# Minibinder design against a gammaproteobacterial integrase

The target is an integrase from Gammaproteobacteria.

Target sequence: MLTIKLRDIQGVHPEFSRIERDLDLAPVGVPDEALIPKAMAVRINMLYPLVVSRPDALCIGQTTLYRWLKTYMDPETPVQCIEWSRGRIKDCAYQLVLIERLVAPALAQITPQQVRDLYAHIESAAEQWPHEYRSHAHLSRLIGVKPLKGCGGEK

Starting binder: SSEKEELEEQLEELQENFKEVIQELREGGAPKEIISYVERIFWSAMMTLRFLIKQVEDDDDDDDD

Folding the sequences together gives this model.
């Protein structure tokens, strides 16, 4: 894990913006500063580092947090990052955008009953999901809830 | 690989800290909107790390042959 200055991150990776436009996703709303104090945002970043590509220094993970920090924090603010040096961002960008923009928001609101409902939806659209997310038991493990009785236990 | 191990350590720390952070926010009376924002950030971080770990595993397995 690495600490760099906020201003040294060159932006969100442009492939992310391209995919967001292609999917017609609304622009990321930046939460009002009054809702998230600066000290809280720094603490959140200490626990949940940004993911930054090398050598380009482009944000590819936690882009929502990055955009908030970029909007409200001093450019000299130290930020916690995980470096990604393996390249092939175009190969990964679709999944990373889907994770942050669609999957994570849904999971943040989820209850055991909603896991059951989500599982039924995934089964009906299975070809749109990676194999590792098509099982109710696997999905329940990923989001940290126990499977509901009668929801199936397919891997 | 040392890259995979670093990602796995970060994932483990994230999972260990998440419930404590949420509990602190609720007990401190944090607005529901802040709690939801932190929950979203947690799920994004966890799912991103698991995805990146899988990418490293797939690359390393090909190299072992």

All structures and binding outcomes here are computed predictions, and none has been measured experimentally.

## F51->Y

Binder F51, in the second helix, rests against target C92, Q95, L96 and I99. The replacement is predicted to leave the binder about as sticky as the parent sequence (the best design so far, here the starting one) and is not kept. Tyrosine meets the same residues, suggesting that the ring does the work.

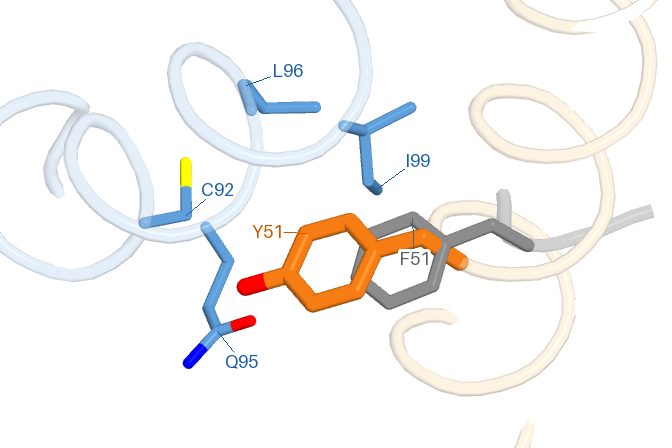
F51->Y beside target C92, Q95, L96 and I99, with the old side chain gray, the new one orange and target residues blue. Dashes in these pictures mark polar contacts in a single prediction; a bond that most other predictions lack is treated as absent in the text.

## L7->V/L14->W/I41->H

Binder L7 grazes target I82 and W84, and L14 leans on Y48. Binder I41 contacts target I44 and Y48, with a backbone hydrogen bond to Q62. Grafting these replacements onto the parent sequence loosens its predicted grip, so they are dropped. The mutant cannot be placed reliably. Crowding or added polarity near target Y48 is plausible, but no single replacement can be blamed.

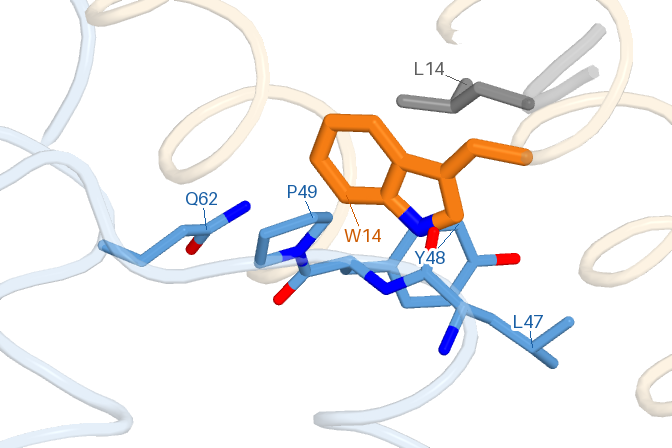
L14->W, overlaid on the parent sequence's pose, with target L47, Y48, P49 and Q62.

## L25->W/F51->K/L52->F

Binder L25 touches target M40, F51 occupies the patch around L96, and L52 lies against V51 and W84. Predicted binding falls sharply, and the parent sequence stays. The mutant's position on the target is uncertain. Lysine in a largely nonpolar patch could be costly, although either enlarged side chain might also fit badly.

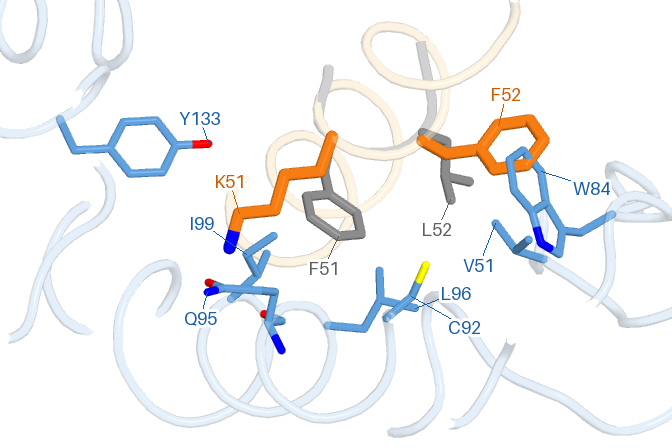
F51->K/L52->F, overlaid on the parent sequence's pose, with target V51, W84, C92, Q95, L96, I99 and Y133.

## I34->L

Early in the second helix, binder I34 contacts target L35 and I36. The replacement likely makes a far tighter binder in the prediction, and this mutant becomes the parent sequence. L34 reaches target M40 instead, while binder E6 gains a hydrogen bond to the target's M1 backbone. Leucine branches farther from the backbone and favors helices more, which may seat this end better.

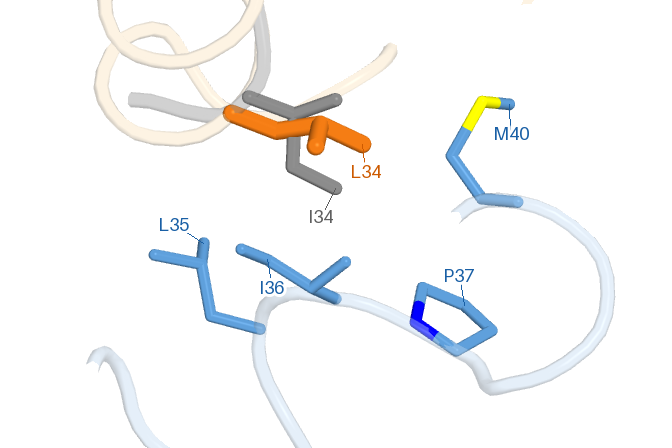
I34->L with target L35, I36, P37 and M40.

## F18->Y/I41->A/V56->L

Binder F18 brushes target Y48, I41 sits against I44 and Y48, and V56 touches W84 and R86. The mutant performs worse than the parent sequence in modelled binding and is set aside. Y18 and L56 keep their predecessors' contacts, but A41 loses target I44, and binder D60 loses its salt bridge to target R86. Alanine may underfill the site, though its effect is not isolated.

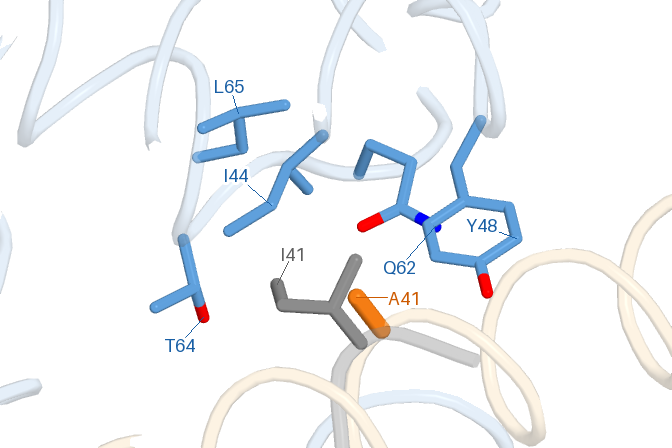
I41->A with target I44, Y48, Q62, T64 and L65.

## E24->L

In the first helix, binder E24 forms a salt bridge with target R43. The replacement is expected to weaken binding and is not adopted. Leucine finds no lasting contact, probably because it offers the arginine neither a charge nor a hydrogen bond.

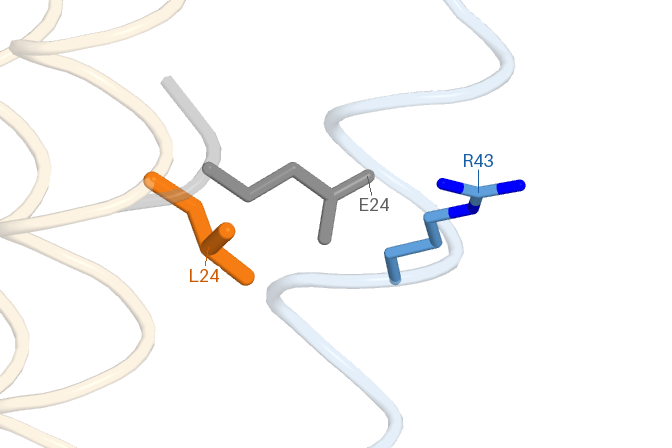
E24->L with target R43.

## M47->K

Binder M47, midway along the second helix, nestles against target I99 and L107. This replacement renders the binder far less sticky in the prediction, so methionine stays. Lysine touches target I99 and V103 but loses L107. The likely cost is stripping water from a charged group among hydrocarbon side chains.

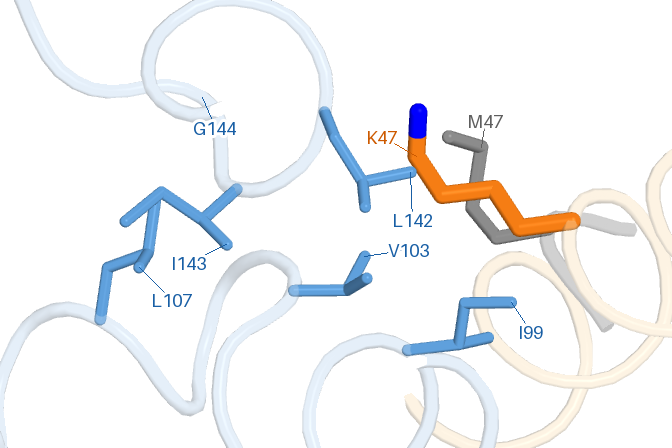
M47->K with target I99, V103, L107, L142, I143 and G144.

## E39->D

Binder E39 makes only glancing contact with target A108. Introducing aspartate loosens the modelled grip, and the parent sequence stands. D39 sits closer against A108, and binder W43 regains target L142, so the contacts do not explain the loss. Aspartate's poorer fit to helices might.

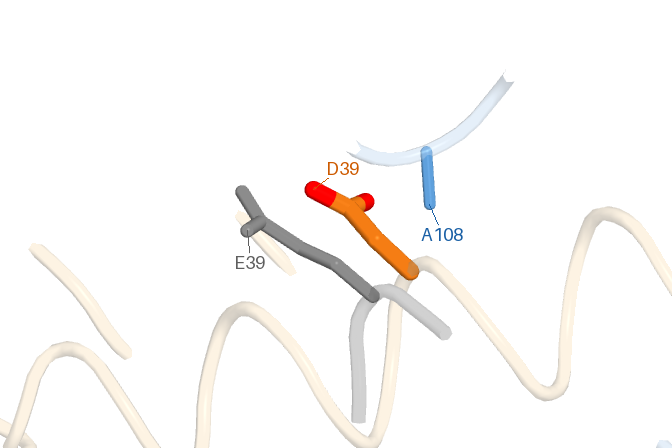
E39->D with target A108.

## L7->A/E33->R/L34->I

Binder L7 skims target I82 and W84, E33 touches L35, and L34 contacts M40. Predicted binding moves steeply downward, and the mutant is discarded. No dependable pose emerges. Undoing the favorable I34->L is a natural suspect, but the starting design docks with isoleucine, so the other replacements may contribute.

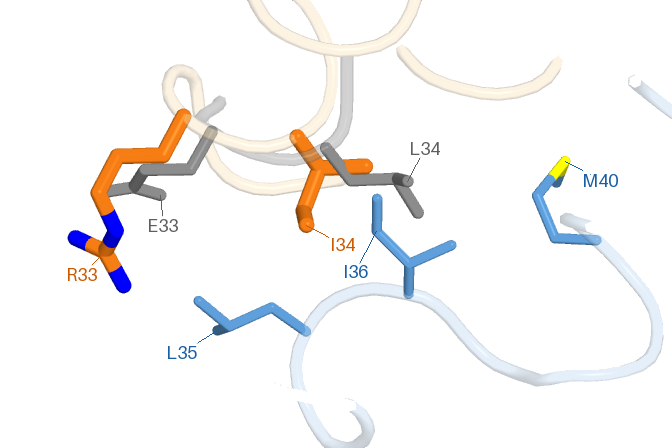
L34->I/E33->R with target L35, I36 and M40.

## V21->F/Y37->F/S44->V

Binder V21 just reaches target R43 and L47, and Y37 contacts P31, I36 and T64. Binder S44 lightly touches target Q62, I99, E100 and A104. The mutant is predicted to be a tighter binder and becomes the parent sequence.

F21 spreads across target M40, R43, I44, L47 and Y48, and V44 settles against Q62, E100 and A104. F37 keeps target P31 and I36 but loses T64. Filling two loosely occupied sites with nonpolar bulk probably helps, although the credit belongs to the set.

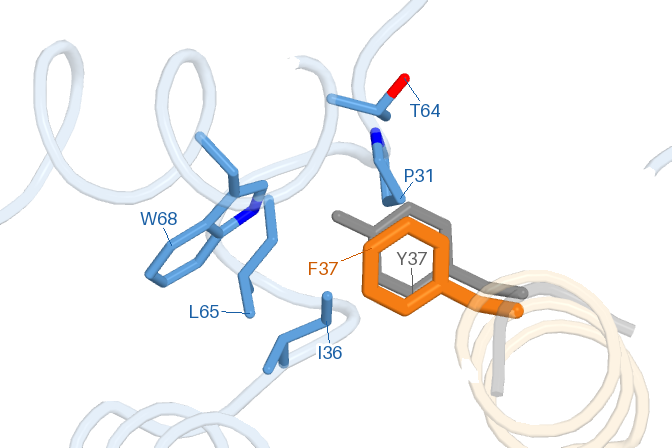
Y37->F with target P31, I36, T64, L65 and W68.

## R40->F

Binder R40 rests on target P105, near the like charge of R101. In computed binding, the mutant performs on par with the parent sequence and is not kept. Phenylalanine removes the charge and covers target T64, A104 and P105, but binder M47 loses A104 and binder P31 loses target L35. Gains and losses may cancel.

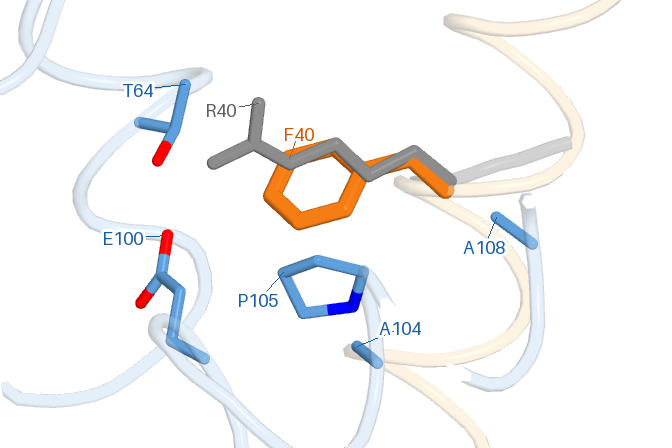
R40->F with target T64, E100, A104, P105 and A108.

## F18->H/R40->F/I41->L

Binder F18 grazes target Y48, R40 lies on P105, and I41 contacts Y48 and Q62. Together the replacements are expected to improve binding, and all three enter the parent sequence.

H18 hydrogen-bonds to target Y48, and F40 covers T64, A104 and P105. L41 reaches target L65 while keeping Y48 and the backbone bond to Q62. Since R40->F alone changes little, the gain probably needs H18's polar bond, L41's different shape, or their combination with F40.

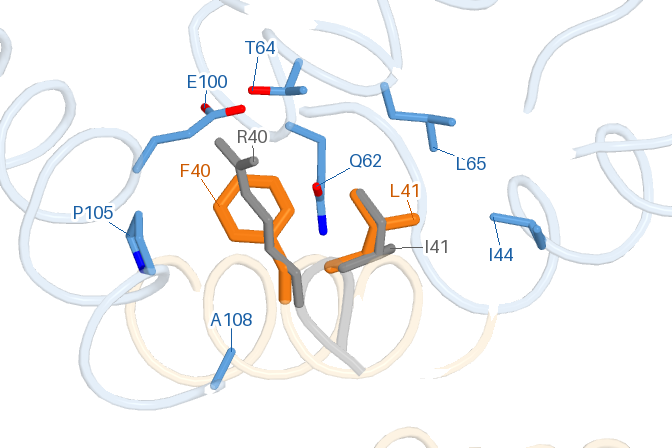
R40->F/I41->L with target I44, Q62, T64, L65, E100, P105 and A108.

## E24->D/E39->R/M47->L

Binder E24 pairs with target R43, E39 brushes A108, and M47 contacts I99, L107 and L142. These replacements leave the binder no more or less sticky in the prediction and are not carried forward. D24 preserves the salt bridge, R39 hydrogen-bonds to the target's A108 backbone, and L47 meets target I99, V103, A104 and L107. Conserving the chemistry at 24 and 47 may explain the tolerance.

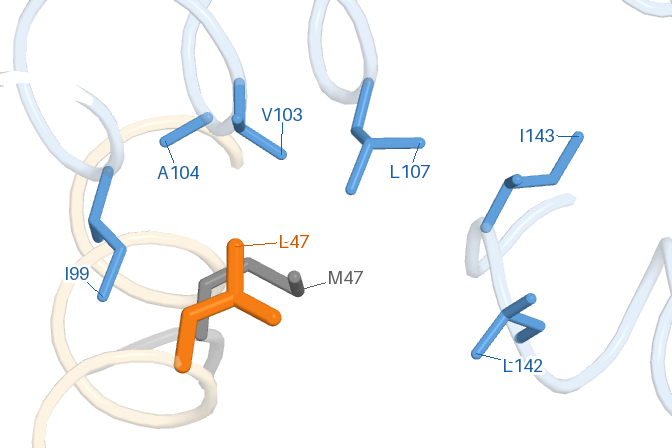
M47->L with target I99, V103, A104, L107, L142 and I143.

## F40->Y

Binder F40 covers target T64, A104 and P105. Putting tyrosine here leaves the predicted grip essentially unchanged, so phenylalanine remains. Y40 adds a hydrogen bond to the target's E100 backbone, while binder R50 loses its bond to the target's R141 backbone. The new bond may merely replace one with water.

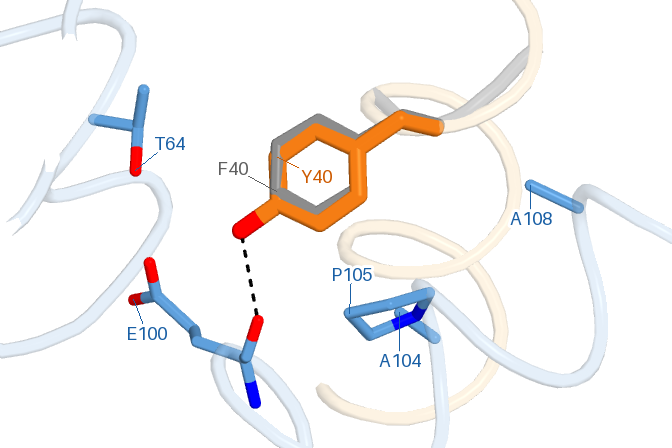
F40->Y with target T64, E100, A104, P105 and A108.

## E24->Q/R50->I/L52->E

Binder E24 pairs with target R43, R50 bonds to the R141 backbone, and L52 contacts V51 and W84. Predicted binding moves in neither direction, and the parent sequence is retained.

The binder shifts on the target. Q24 hydrogen-bonds to target R43, I50 touches H136 and L139, and E52 keeps W84 while forming a salt bridge with R86. These contacts may offset losses elsewhere, including that between binder F21 and target Y48.

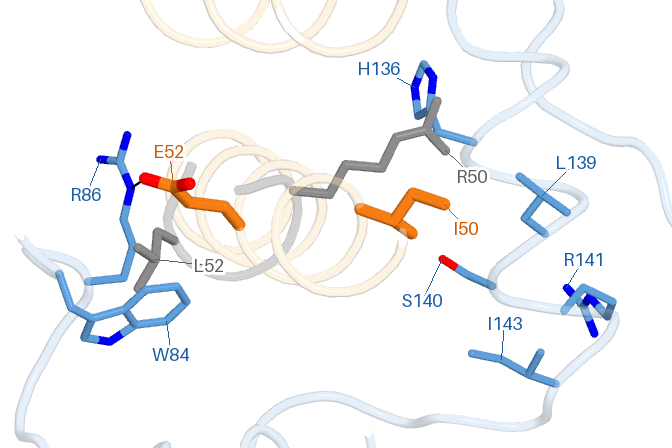
R50->I/L52->E with target W84, R86, H136, L139, S140, R141 and I143.

## Q55->L

Late in the second helix, binder Q55 lies against target W84 and C92. The mutant is predicted to bind neither more tightly nor more loosely and is not kept. Leucine touches the same pair, suggesting that glutamine's amide is dispensable.

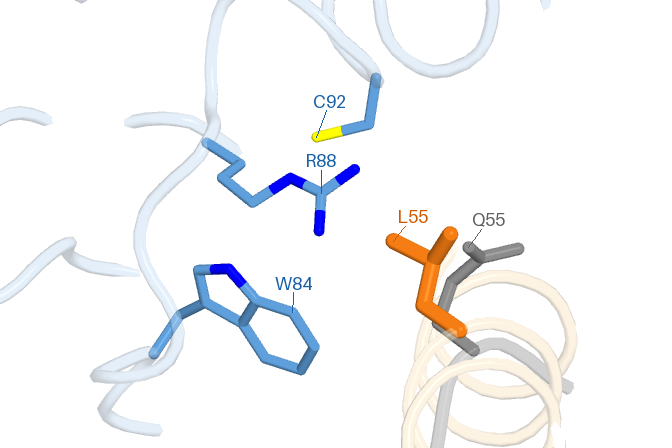
Q55->L with target W84, R88 and C92.

## The final design

The best design carries F18->H/V21->F/I34->L/Y37->F/R40->F/I41->L/S44->V. It has a confidently modelled interface and is predicted to bind far better than the starting design.

Final binder: SSEKEELEEQLEELQENHKEFIQELREGGAPKELISFVEFLFWVAMMTLRFLIKQVEDDDDDDDD

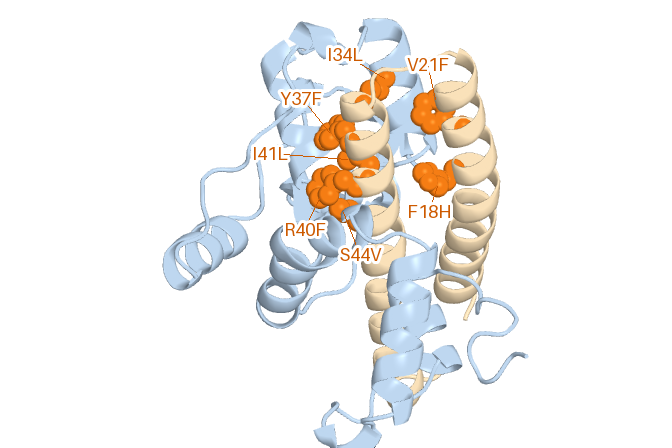
The whole final complex, with the target pale blue, the binder pale orange and side chains that differ from the start as orange spheres.

## What this target wants

The predictions favor a largely nonpolar face across both binder helices. Leucine at binder position 34, near target L35 and M40, gives the clearest single gain. Binder F21, F37 and L41 cover the surface around target I36, I44 and Y48, with H18 bonding to Y48. Binder F40, W43 and V44 gather around target A104. Apart from W43, which is never varied, these residues are supported in groups.

Near target I99, the predictions favor methionine or possibly leucine at binder 47, and an aromatic ring at 51. Polar partners suit the target's arginines: an acid or possibly glutamine at binder 24 for R43, and binder E3, D59 and D60, all unvaried, for R86.

The replacements to avoid are lysine at binder 47, leucine at 24 and aspartate at 39. Lysine at 51 and alanine or histidine at 41 are suspect only from combined mutants. Extra contacts alone, as at binder 40, need not improve predicted binding.